# Designing a nanobody against a nucleotidyltransferase

The target is a nucleotidyltransferase from the Bacteroidota/Chlorobiota group: MDKKYALNIAKRFSAEIKNIISAENVILFGSYAKGNYHKWSDIDIAIIVKNSNFDYFDIYKKLGAITLKLDTRIEPIIMDRTKDYSGFIESIKKEGIVIRS

The starting nanobody, numbered sequentially along its chain: QVQLQESGGGLVQAGGSLRLSCAASEHSFSLRTMGWFRQAPGKEREFVAAIIGRRGYTYYADSVKGRFTISRDNAKRTQYLQMSSLKPEDTAVYYCAALSVPPADSDPELYQYWGQGTQVTVSS

The two are predicted to dock like this:
Amino acid sequence: MDKKYALNIAKRFSAEIKNIISAENVILFGSYAKGNYHKWSDIDIAIIVKNSNFDYFDIYKKLGAITLKLDTRIEPIIMDRTKDYSGFIESIKKEGIVIRS
Amino acid sequence: QVQLQESGGGLVQAGGSLRLSCAASEHSFSLRTMGWFRQAPGKEREFVAAIIGRRGYTYYADSVKGRFTISRDNAKRTQYLQMSSLKPEDTAVYYCAALSVPPADSDPELYQYWGQGTQVTVSS
């Protein structure tokens, strides 16, 4: 598995979630974005939202179904942009690869 | 049913260090987020730090960034809060908390499981 595959999976994931969650950004980050991955690495996908006025557990259940369909190494991480206490979103935007839905 | 047990609280002088531990029960479900909150007398419970996802991304409140470090040992189902450069303002009951999902979100109302709390007192 390589970076090209991870990018393709991230794009497909971004398309699949359009009807589930209104994402401001979808970003591939972590080892695949940095190029220091191995074949067991998770495919970390940030889902940045304007607000979290939804049931996280319901949304994650639906995201889980998509990961089972596409690739179980996908780990979606929802990030409310109003709650970034550590600059985590800024770091992900700087280091990650933006995927458009 | 997940049970969380904190340990490591106590009295420490300002500028000192303390390490809190939080162990999850053997019957715990897959926990994607573990974190710490604190509550000082007369104040609302506030977010301190979390470790999220399978990769263990860390997330800190601004008030503790650079002074506190959260970590975990998945084999022991235990997370740790290493507190350094402690200030009297850090005096609070510290609560371990956990979620089965990995949002980067500091809202205490999202957390499913809570410990009973451990007192940290920082004297001047």

All structures and outcomes here are computed predictions, not measurements.

## CDR2 and the middle of CDR3

The first mutant combines I52->V in CDR2 with P103->V in CDR3, and with both in place the binder is predicted to bind better. The shorter side chain at 52 trades the target's F88 for I77, while V103 rests against target Y56 and Y60, as the proline did. Valine suits both nonpolar surroundings, but neither substitution can be credited alone. Both enter the running best.

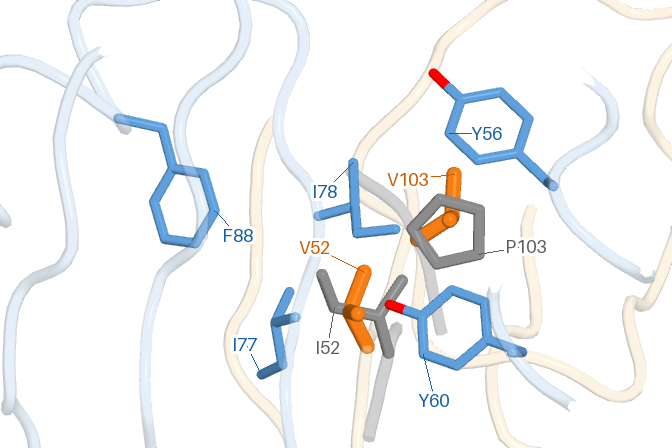
I52->V and P103->V near target Y56, Y60, I77 and F88, with old side chains gray, new ones orange and target residues blue. Only one of the repeated predictions is pictured each time, with dashes for its possible hydrogen bonds; a bond that most other predictions lack is treated as absent in the text.

The R55->P mutant's predicted grip is looser than the running best's. This CDR2 arginine only grazes target S31, D42, D44 and E75, and proline still brushes the acidic residues. Since little direct contact is lost, the ring may be constraining the loop's backbone unfavorably. R55 stays.

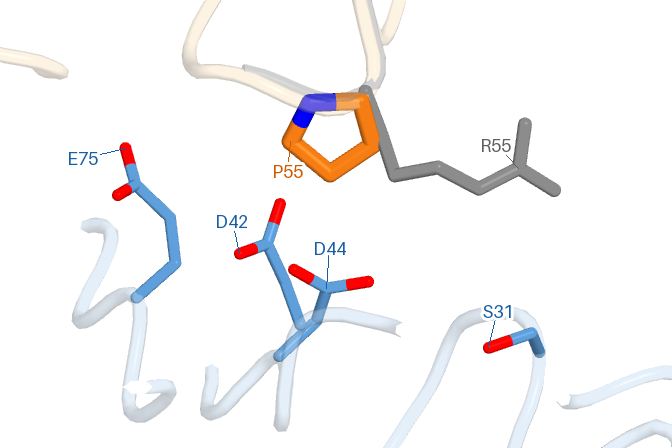
R55->P beside target S31, D42, D44 and E75.

With Y57->P and Y59->L, the modelled binder holds the target far less firmly. Binder Y57 lies against target F29, D44, I77 and F88 and hydrogen-bonds to D44, whereas proline keeps only F29 and F88. Leucine at 59 gives up the tyrosine's packing on target Y85 and F88. Either loss could matter, and both tyrosines are retained.

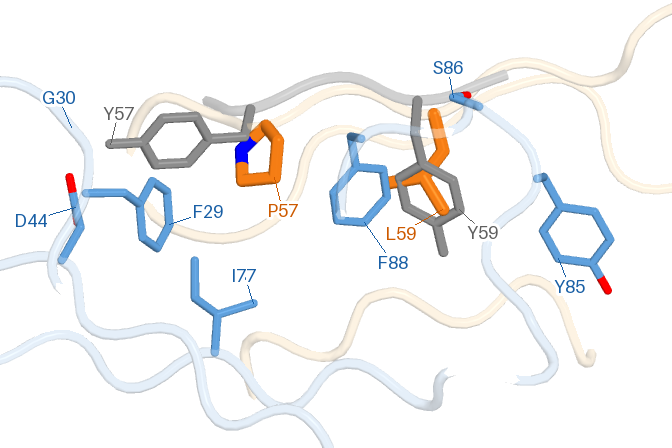
Y57->P and Y59->L among target F29, D44, I77, Y85 and F88.

## The CDR2 face and the flanks of CDR3

With Y57->M and D105->S in place, predicted binding is much worse. Methionine preserves the nonpolar contacts at 57 but has no hydroxyl for target D44. In CDR3, D105 forms a salt bridge with target K83 and a hydrogen bond to Y56, while the short, neutral serine makes no lasting contact. Both loops lose polar anchors, so the cost cannot be divided between them. The mutant is dropped.

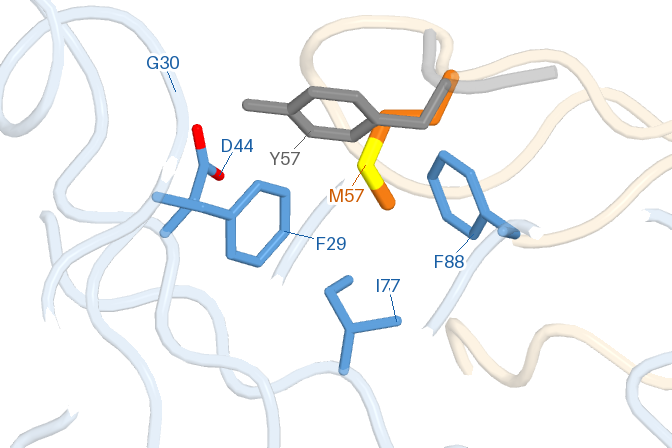
Y57->M with target F29, D44, I77 and F88.

The mutant carrying G53->Q and L110->F has a far looser computed grip and is set aside. Q53 gains a hydrogen bond to target D44 and packs against E75 and I77, but its binder neighbor R54 loses its packing on D42 and E75. In CDR3, F110 meets target Y56 just as leucine did. Filling the space beside the glycine may displace R54, though the phenylalanine could contribute too.

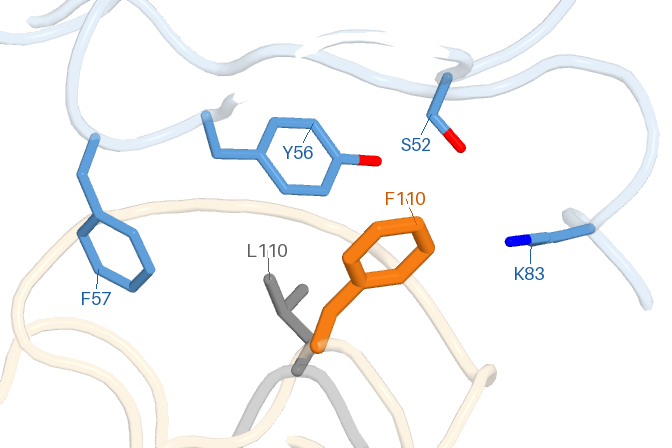
L110->F near target Y56, F57 and K83.

With Y57->Q and V101->Y, the binder is expected to hold on much less firmly. Glutamine, although polar, does not reproduce the hydrogen bond to target D44, and it also loses I77. The larger Y101 adds target Y56 to the valine's partners, F57 and Y60, but binder L99 comes off F57, perhaps through crowding. Neither substitution is kept.

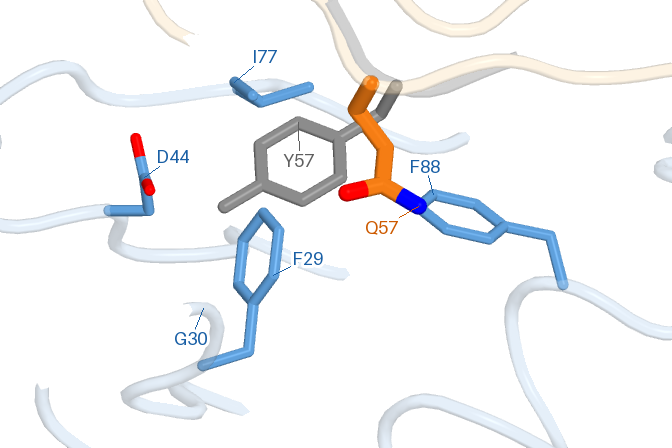
Y57->Q with target F29, D44, I77 and F88.

With V52->W alone, the binder is predicted to bind worse. Tryptophan exchanges target I77 for F88, while binder Y59 loses F88 and the framework residues D62 and K65 lose their hydrogen bonds to the backbone of target S86. The starting isoleucine also touched F88, so the likelier problem is the ring's bulk. V52 remains.

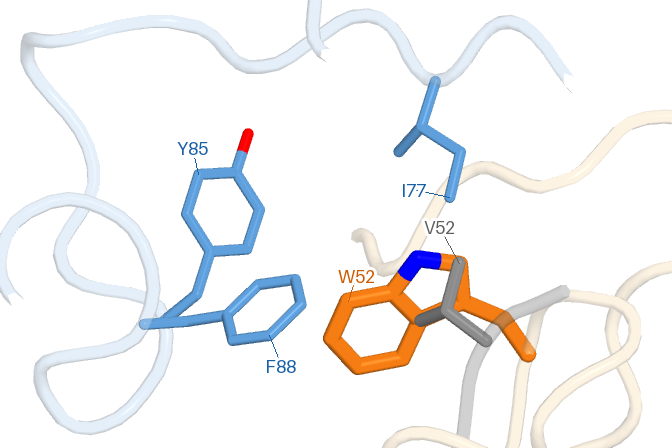
V52->W among target I77, Y85 and F88.

The mutant with Y59->Q and L110->M grips far more loosely in the prediction. Q59 still reaches target F88 but no longer Y85, and M110 keeps the leucine's contact with target Y56. The missing aromatic face at 59 is the more visible change, although this pair cannot isolate it. The running best stands.

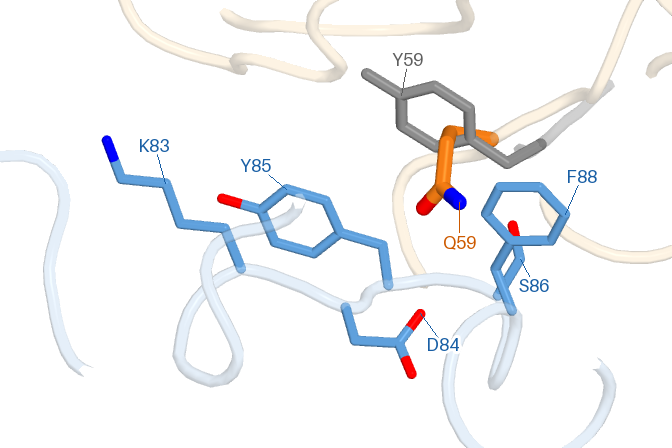
Y59->Q beside target Y85, S86 and F88.

## Around the target's E75

With P102->Y in CDR3, the modelled hold is far weaker. Proline packs on target Y60 and E75, with a backbone hydrogen bond to Y60. Tyrosine adds I77 and a backbone bond to I78, but the bond to Y60 disappears, as does the salt bridge from binder R32, in CDR1, to E75. The large ring seems to disturb more than it adds, and proline stays.

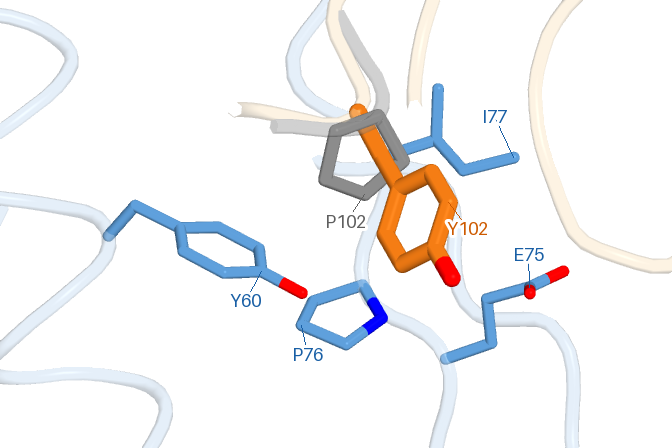
P102->Y with target Y60, E75, P76 and I77.

With R54->K and L99->V in place, computed binding is worse. Arginine forms salt bridges with target D42 and E75 and hydrogen-bonds to the backbone of R73. Lysine keeps the D42 bridge but loses the other two links, plausibly because its amine cannot span as many partners as a guanidinium group. V99 still touches target F57, though its shorter reach may share the blame. Both are discarded.

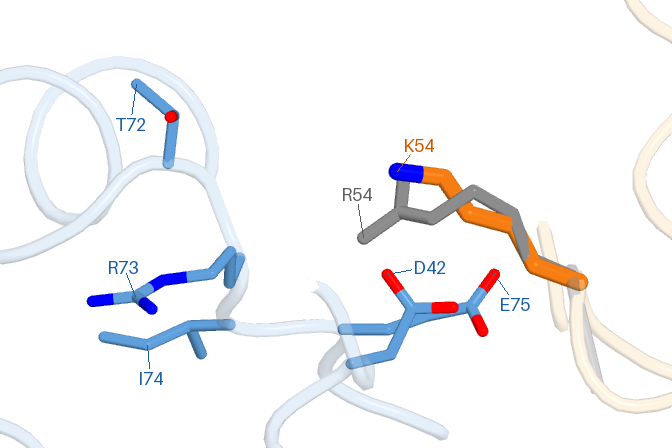
R54->K near target D42, R73, I74 and E75.

## CDR3 along the target's I78 strand

The A104->V mutant's predicted grip is tighter. Alanine already pairs its backbone with target I78 and packs on M79 and F88. Valine keeps all of this, touches D84 and extends the backbone pairing to D80, while binder S106 gains a backbone bond to target K83. Branched valine favors an extended backbone, so it probably supports the strand pairing while filling more nonpolar space. V104 joins the running best.

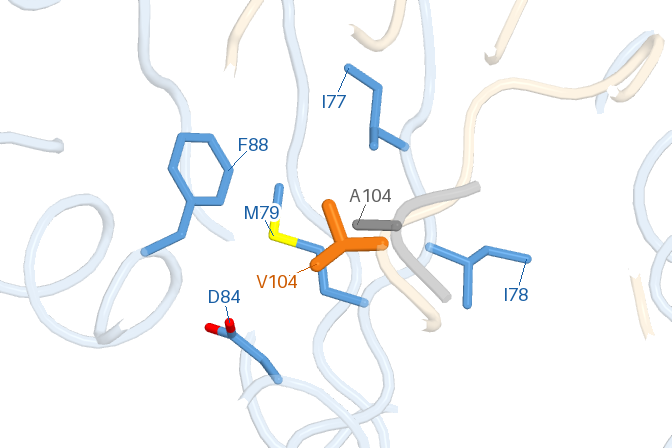
A104->V beside target I78, M79, D84 and F88.

With G53->R and V104->Q, the binder is predicted to hold far less firmly. R53 forms salt bridges with target D42 and D44, but binder R54 loses contacts with D42, R73 and I74, echoing the disturbance seen with Q53. Q104 hydrogen-bonds to target D84 yet gives up M79 and the backbone pairing with I78 and D80. The new polar contacts apparently cannot repay these losses, and the mutant is dropped.

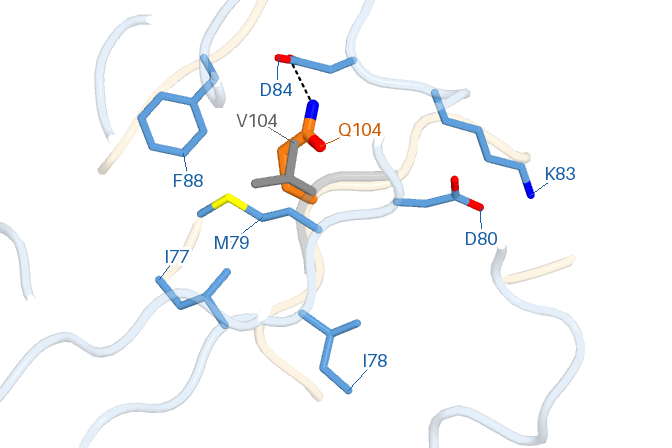
V104->Q with target I78, M79, D80, D84 and F88.

With R55->T and V103->D in place, predicted binding is much worse, and no reliable bound arrangement emerges, so there are no new contacts to read. R55 was only marginally engaged, whereas V103 lay against target Y56 and Y60. Burying a charge beside those rings is the likelier cause, though threonine cannot be cleared. Neither is carried forward.

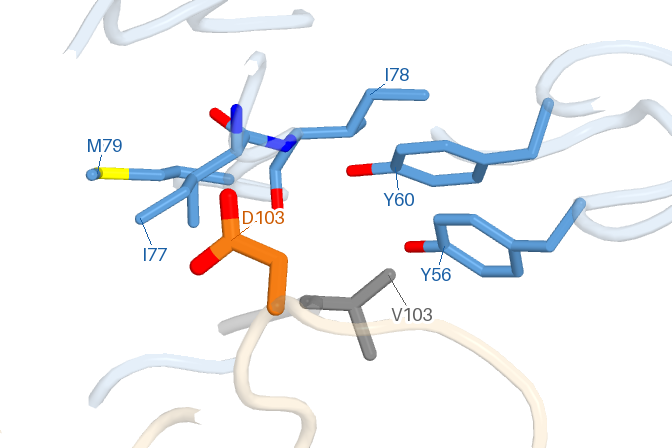
V103->D laid onto the earlier design's pose, near target Y56, Y60 and I78.

## The CDR2 turn and the target's Y56–Y60 helix

The mutant pairing R55->G with Q112->E has a tighter predicted grip and becomes the running best. G55 only skims target D42 and E75, and E112, at the end of CDR3, packs on target F57 as glutamine did. Elsewhere, binder R54 regains its salt bridge to E75 but loses backbone partners R73 and I74. These contacts do not clearly explain the gain. Glycine may relax the turn, but its effect cannot be separated from the glutamate's.

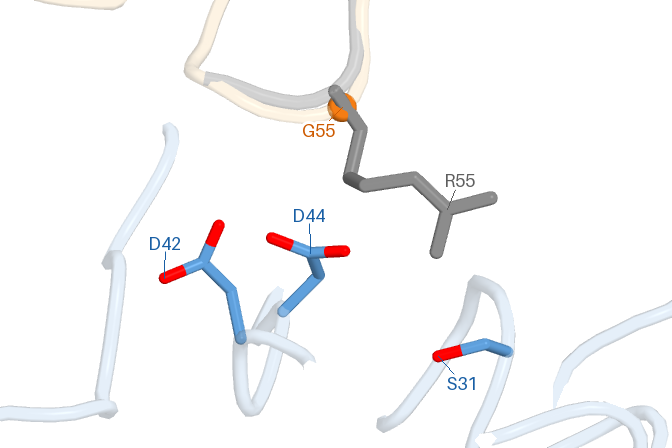
R55->G beside target S31, D42 and D44.

With P102->I, the binder is expected to hold less firmly. Isoleucine keeps the backbone hydrogen bond to target Y60 and the contact with I77, but packs on E75 instead of Y60. Binder Y59 also loses target F88. Since tyrosine fares poorly here too, proline's compact, rigid ring may be what sets the loop's shape, and it is retained.

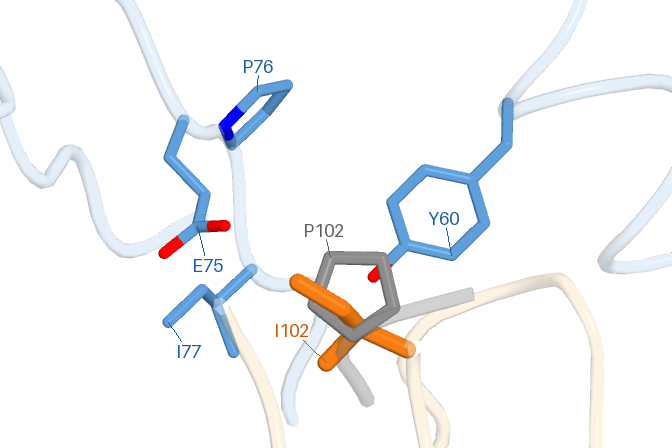
P102->I with target Y60, E75, P76 and I77.

With V103->T in place, the binder is predicted to bind worse. Threonine has nearly valine's shape, with a hydroxyl replacing a methyl group. It gains a hydrogen bond to the backbone of target I78 and keeps Y56, but loses Y60. This suggests that nonpolar contact is worth more here, consistent with the aspartate mutant. V103 stays.

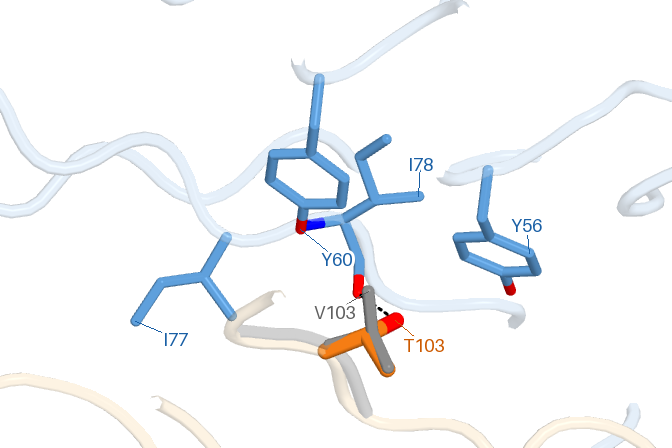
V103->T among target Y56, Y60, I77 and I78.

## What this target wants

The best design overall carries I52->V, R55->G, P103->V, A104->V and Q112->E. Its modelled interface is confident, and it is predicted to bind far better than the starting nanobody.

Its sequence is: QVQLQESGGGLVQAGGSLRLSCAASEHSFSLRTMGWFRQAPGKEREFVAAIVGRGGYTYYADSVKGRFTISRDNAKRTQYLQMSSLKPEDTAVYYCAALSVPVVDSDPELYEYWGQGTQVTVSS

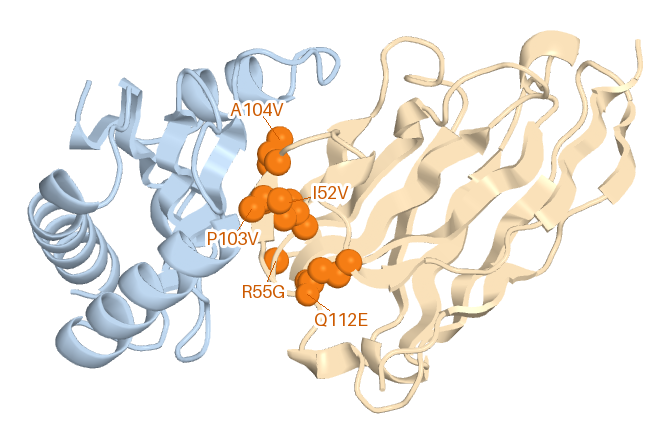
The final complex, with the target pale blue, the binder pale orange and side chains that differ from the start as orange spheres.

In CDR3, the predictions favor compact nonpolar side chains. Binder L99, V101, P102, V103 and L110 cover the target's Y56, F57 and Y60, while V104 packs on M79 and F88 and pairs its backbone with I78 and D80. An aspartate at 105 supplies links to target K83 and Y56.

In CDR2, they favor tyrosines at 57 and 59 against the target's F29, Y85 and F88, with the Y57 hydroxyl reaching D44. The target's acidic D42 and E75 suit arginine at binder 54, joined at E75 by R32. Small residues fit around it: valine at 52 and glycine at 53 and 55. Much of this CDR2 evidence comes from paired substitutions, so it is less certain position by position.

The predictions disfavor bulk at binder positions 52, 53 and 102, proline at 55, polar side chains at 103 and probably 104, and loss of either CDR2 tyrosine. A new hydrogen bond or salt bridge is not expected to help when it displaces existing packing or backbone pairing.